The target is an oxidoreductase from Nakamurella antarctica.

Target sequence: MGWFSRKKKIGSPSSSSDEREETAAYLDEWVNSRRGVEVYVEPRTSMTESTMMLVGHDGEFTRRPISSPDEAKQFARHHSIPIYDATVVGYPQRMRDYSRRQTLLAKRARSSD

Starting minibinder sequence: REIAWWKTPDGATYDLFLDDENNTLYVRVEHKGRSKTIPIPPPAFGDGRLLEAFEQLRAEVERAAQ

The two are predicted to dock like this:
């Protein structure tokens, strides 16, 4: 359920605003420490929330739910990086290649194949 | 509707729009106080294959704007 945006917890000093600030700092650091980062957005559907996906030049990615596509546009403009509607252009092939490479590396770590 | 936005290192901004009714792409480019809007022919990207041609699409858009 949407516990972040619908209710605030009373009685905890750790608030939603503190968590958003930490998440924003993490995403800023993620972009600043990588090359060729692009933003991919999936709008909200009846079954899913809107999502912002950050994808680096090597295909490594991180994901964050967002309240609206405008949030992702502001983030992309702030960092001067591209933004795309993933429902139209899809996700880049390098993202699938990265995932496949990580799966193969994990298999090798468990076995000598 | 807007489907992409990006900026080149020399400061040009590109805004790619899709007209669903005519299956037509057009780009608005702005650079050094000038702007233009250029249609991109729709047949270049058959059924649901924009993903596979995306890098080529961006390159074509940039060529058409120059």

All structures and outcomes here are computed predictions, untested by experiment.

## Round 1: positions 1, 4 and 6

The outcome of mutating the binder from R to Y at position 1, A to F at 4 and W to L at 6 is a large predicted loss of binding. In the starting design, our first reference, these first-strand residues form a salt bridge with target D85 and rest against target Y84 and P82, respectively. The variant cannot be placed reliably. Lost charge pairing or crowding could be responsible.

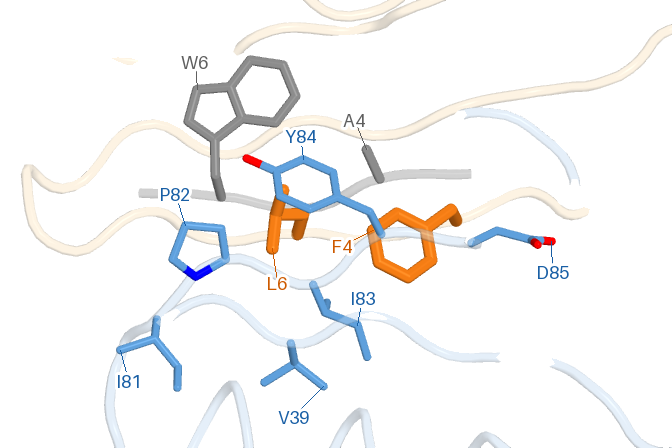
A to F at 4 and W to L at 6, overlaid on the reference pose, with old side chains gray, new ones orange and target residues, including P82 and Y84, blue. Dashes in these pictures mark polar contacts in a single prediction; the discussion ignores those that don't recur across predictions.

## Round 2: positions 45 and 54

With F to M at position 45 and F to S at 54, the binder is predicted to perform far better than the reference. Loop residue 45 makes no lasting contact in either form. On the helix, F54 lay against target Y84 and V89, whereas S54 hydrogen bonds to target E38. A small hydroxyl group plausibly suits this acidic neighbor, though neither mutation is tested alone. Both carry forward.

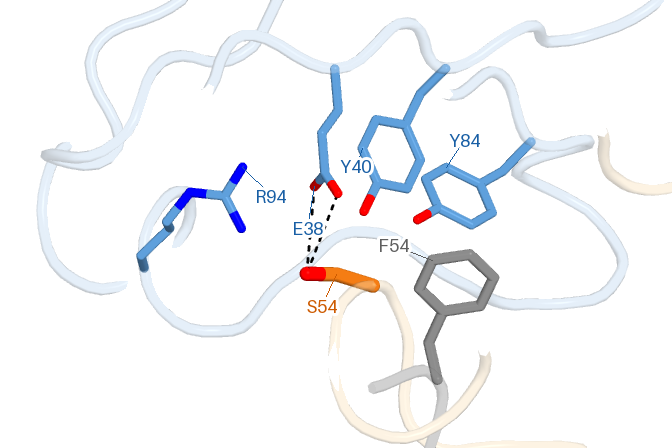
F to S at 54 near target E38, Y40 and Y84, with the old binder overlaid on the new pose.

## Round 3: positions 32 and 47

K to R at position 32 and D to G at 47 move predicted binding upward, and both join the reference. Neither loop position steadily touches the target before or after, so contacts do not explain the gain.

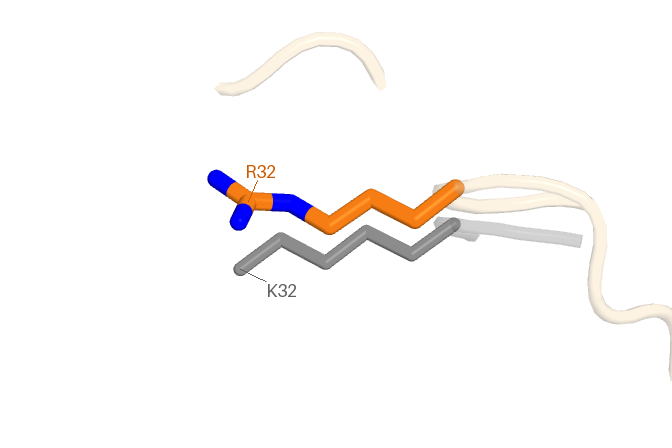
K to R at 32, with no target residue nearby.

## Round 4: positions 3 and 52

With I to N at position 3 and E to I at 52, the binder's modelled hold is far weaker. I3 pairs its backbone with target D85 and nestles against target D85 and V88, while E52 has no steady partner. No dependable complex emerges, perhaps because polar asparagine suits the valine surface poorly.

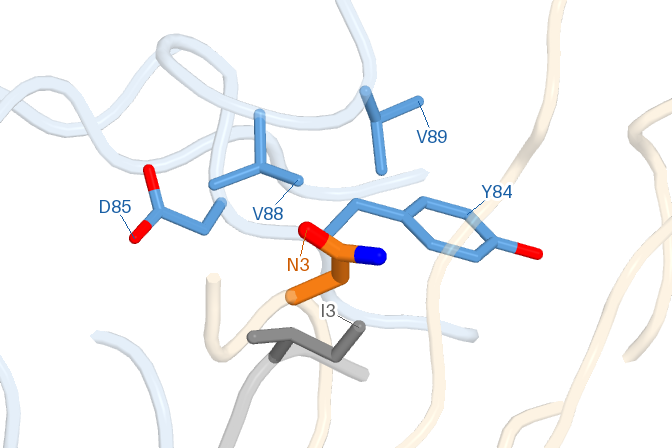
I to N at 3, beside target D85 and V88.

## Round 5: positions 1, 50 and 58

R to E at position 1, L to K at 50 and R to F at 58 are predicted to weaken binding greatly, leaving the binder's placement uncertain. L50 has no steady contact in this reference, but R1 and R58 pair with target D85 and E38. Removing both positive charges from these acids is a likely cause.

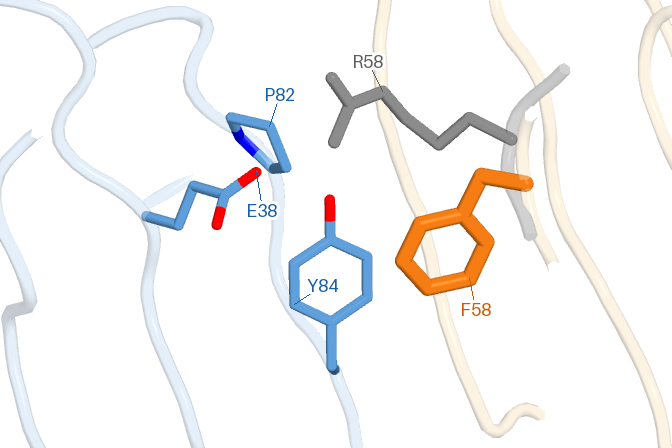
R to F at 58, near target E38 and Y84.

## Round 6: positions 4 and 54

The outcome of A to W at position 4 and S to H at 54 is a large computed loss of binding. A4 and S54 both touch target Y84, and in the current reference S54 hydrogen bonds to target E38 and Y40. Two added rings may crowd this area, although no trustworthy structure shows it.

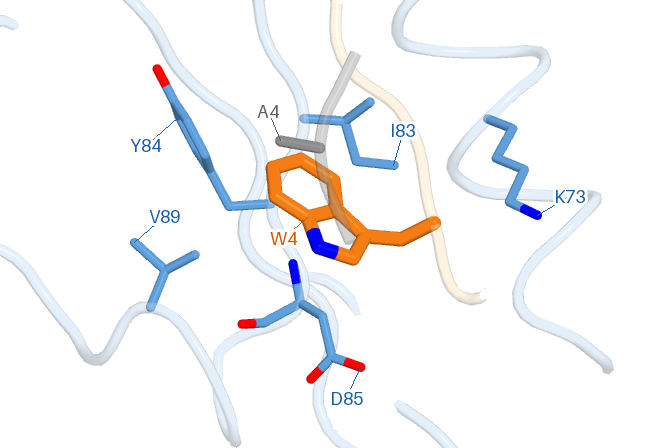
A to W at 4, overlaid on the reference pose near target Y84 and V89.

## Round 7: positions 3 and 58

The form with I to Y at position 3 and R to F at 58 is predicted to perform far worse than the reference, with no clear docking position. Tyrosine may fit poorly where I3 meets target V88. Phenylalanine can supply neither arginine's salt bridge to target E38 nor its hydrogen bond to target Y84.

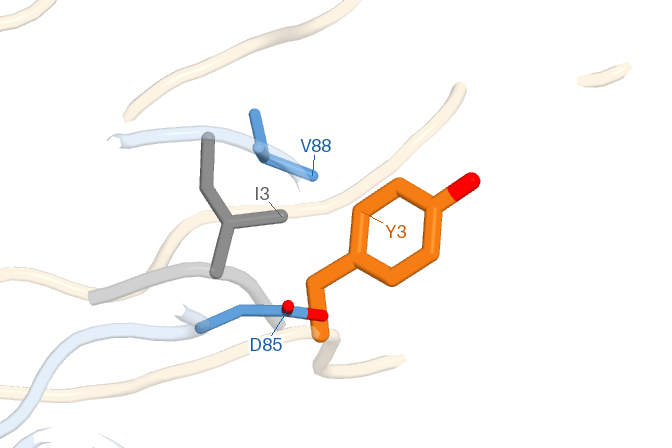
I to Y at 3, overlaid on the reference pose beside target D85 and V88.

## Round 8: positions 1 and 54

R to I at position 1 and S to W at 54 send predicted binding sharply downward. The new contacts are uncertain, but isoleucine has no charge to offer target D85, and tryptophan may be too bulky for serine's place beside target E38 and Y40.

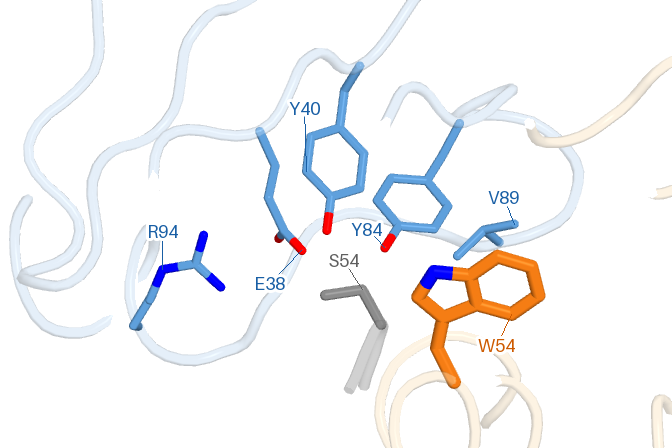
S to W at 54, overlaid on the reference pose near target E38, Y40 and Y84.

## Round 9: positions 4 and 52

With A to I at position 4 and E to S at 52, the expected hold is much weaker. I4 keeps alanine's contact with target Y84 and also reaches target V89, while residue 52 still has no steady partner. However, binder L57 loses contact with target Y84. The larger side chain may disturb nearby packing: an added contact need not mean a better fit.

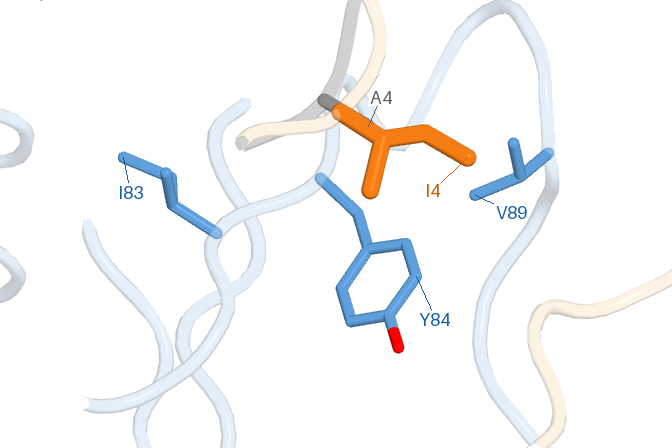
A to I at 4, beside target Y84 and V89.

## Round 10: positions 51 and 58

L to I at position 51 and R to N at 58 are predicted to weaken binding severely, and yield no reliable complex. L51 only grazes target V89, so suspicion falls on position 58, where short, neutral asparagine cannot replace the salt bridge to target E38.

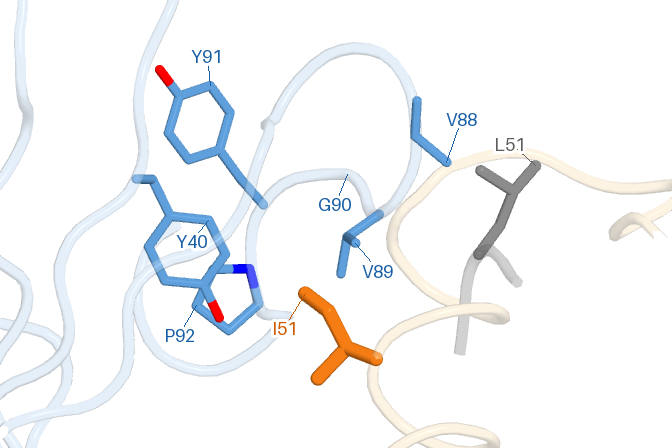
L to I at 51, overlaid on the reference pose near target V89 and G90.

## Round 11: positions 3, 5 and 50

The outcome of I to K at position 3, W to V at 5 and L to I at 50 is a large predicted loss of binding. Unlike L50, I3 and W5 sit firmly in the interface, pairing backbones with target D85 and I83. I3 also leans on target V88, and W5 on target R77 and I83. The variant's placement is unresolved, possibly because strand pairing needs this side-chain support.

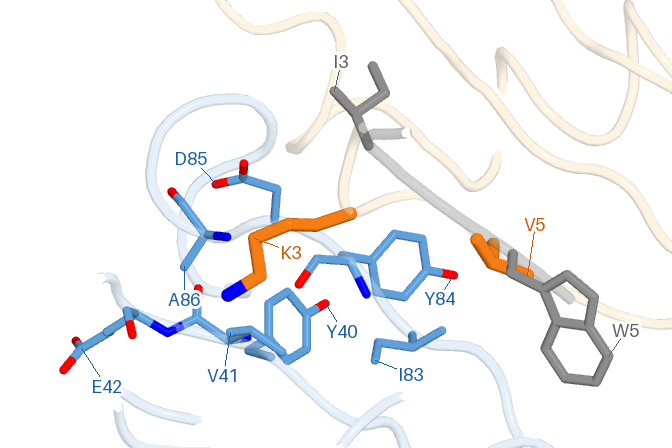
I to K at 3 and W to V at 5, overlaid on the reference pose along target I83, Y84 and D85.

## Round 12: positions 7 and 54

With K to E at position 7 and S to F at 54, the binder is predicted to perform far worse than the reference and finds no convincing placement. K7 merely brushes target S80. Restoring phenylalanine removes the hydroxyl beside target E38 and Y40, an explanation consistent with round 2.

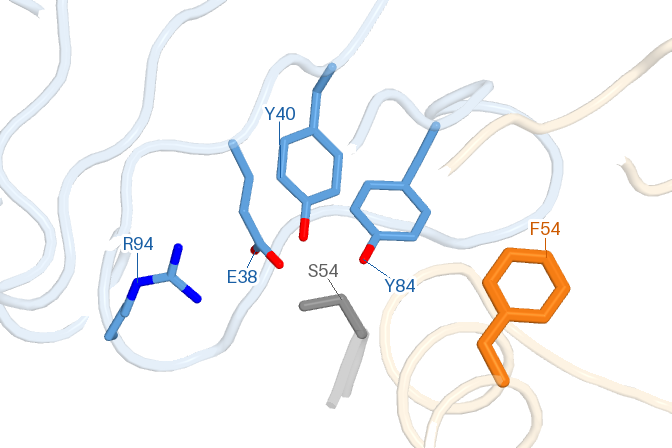
S to F at 54, overlaid on the reference pose near target E38, Y40 and Y84.

## Round 13: positions 2 and 54

E to K at position 2 and S to E at 54 drive computed binding steeply downward. In the reference, E2 forms a salt bridge with target K73 and S54 hydrogen bonds to target E38. Both mutations could bring like charges together, though the variant's geometry is too uncertain to tell.

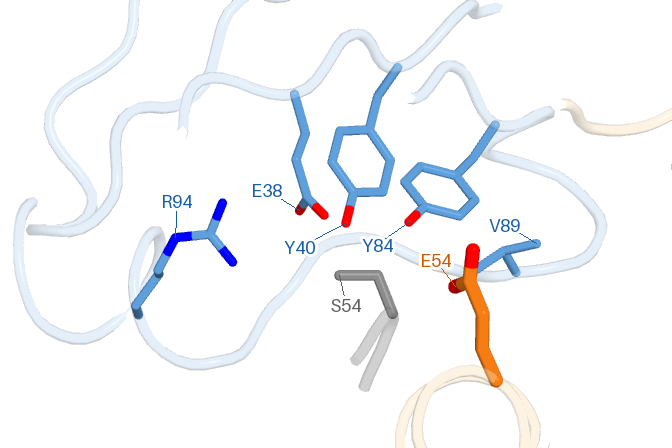
S to E at 54, overlaid on the reference pose near target E38, Y40 and R94.

## Round 14: positions 51 and 54

With L to F at position 51 and S to H at 54, the modelled hold is weaker. F51 settles against target V89, which leucine only grazed. H54 keeps the hydrogen bond to target Y40 and touches target Y40, Y84, V89 and P92, but loses the bond to target E38. The extra packing apparently fails to make up for what is disturbed.

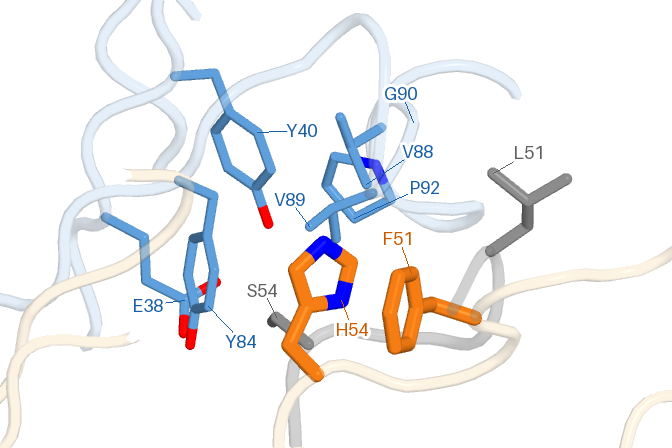
L to F at 51 and S to H at 54, among target E38, Y40, Y84, V89 and P92.

## Round 15: positions 1, 2 and 50

R to Q at position 1, E to K at 2 and L to Q at 50 are predicted to weaken binding greatly. Q1 loses the salt bridge to target D85, and K2 puts a positive charge beside target K73, formerly glutamate's partner. Residue 50 remains without steady contact, pointing to charge mismatch as the likely cause.

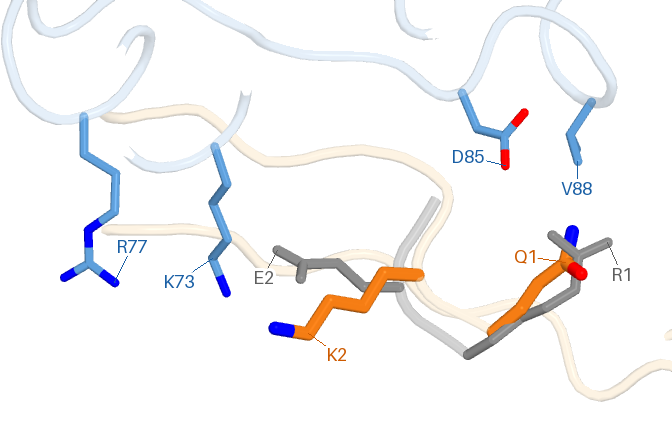
R to Q at 1 and E to K at 2, near target K73, R77 and D85.

## Round 16: positions 50 and 58

The outcome of L to I at position 50 and R to G at 58 is a large predicted loss of binding. I50 gains a glancing contact with target V88, but G58 loses arginine's links to target E38 and Y84, and binder L57 also leaves that tyrosine. Flexible glycine may additionally loosen the helix.

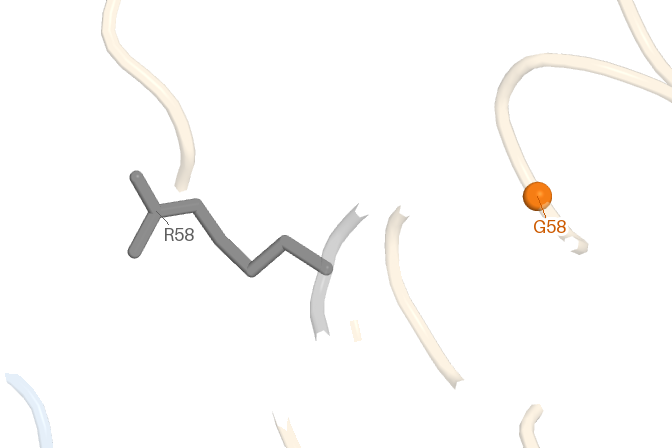
R to G at 58, with the old binder overlaid on the new pose and no target residue close enough to draw.

## Round 17: positions 36, 38 and 52

With K to R at position 36, I to V at 38 and E to L at 52, the binder is predicted to perform better than the reference. None of these positions steadily contacts the target before or after. Elsewhere, binder R49 now meets target T87, and binder L50 gains packing and a backbone hydrogen bond with target V88, while binder L57 leaves target Y84. An indirect adjustment of the loop may explain the gain. All three mutations carry forward.

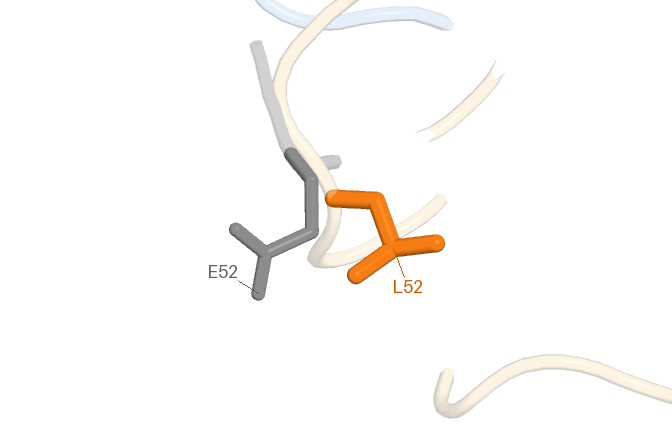
E to L at 52, with no target residue nearby.

## Round 18: positions 2 and 54

E to V at position 2 and S to F at 54 push predicted binding far downward, with no dependable complex. Valine cannot keep the salt bridges E2 now makes with target K73 and R77, and phenylalanine lacks serine's hydroxyl for bonding to target Y40. Either could contribute.

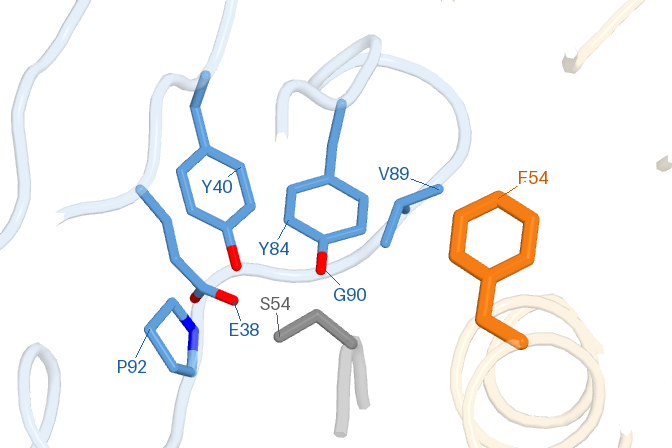
S to F at 54, overlaid on the reference pose near target Y40, Y84 and V89.

## What the target favors

The best design comes from round 17 and combines the mutations of rounds 2, 3 and 17. It has a confidently modelled interface and is predicted to bind far better than the start.

Final sequence: REIAWWKTPDGATYDLFLDDENNTLYVRVEHRGRSRTVPIPPPAMGGGRLLLASEQLRAEVERAAQ

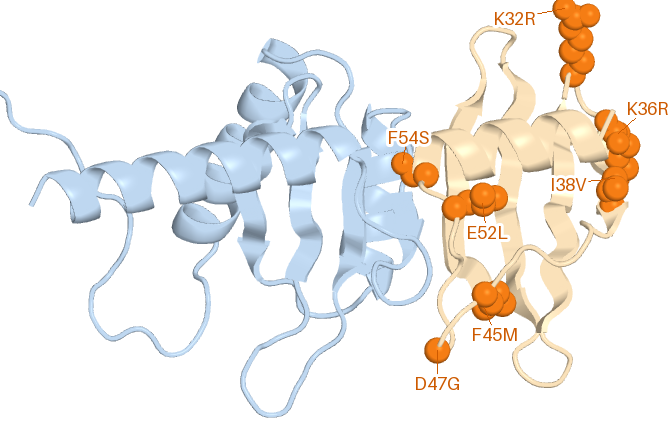
The final complex, with the target pale blue, the binder pale orange and side chains that differ from the start as orange spheres.

The predictions favor a first binder strand that pairs with the backbone of target I83 and D85. It carries positive R1 for target D85, negative E2 for target K73 and R77, hydrophobic I3 against target V88 and small A4 against target Y84. Aromatic W5 covers target R77 and I83, and W6 meets target P82.

On the binder's helix, they favor small, polar S54 near target Y40 and long, positive R58 reaching target E38 and Y84. Binder E55 pairs with target R94, while binder R49, L50 and L57 line target T87, V88 and V89.

The changes to avoid appear to be lost or reversed charges at binder positions 1, 2 and 58, extra bulk at 4 and 54, and disrupted hydrophobic packing at 3 and 5. Positions without direct contacts are worth exploring, since every predicted gain includes at least one. Because the mutations always come in groups, each single-position preference remains an inference.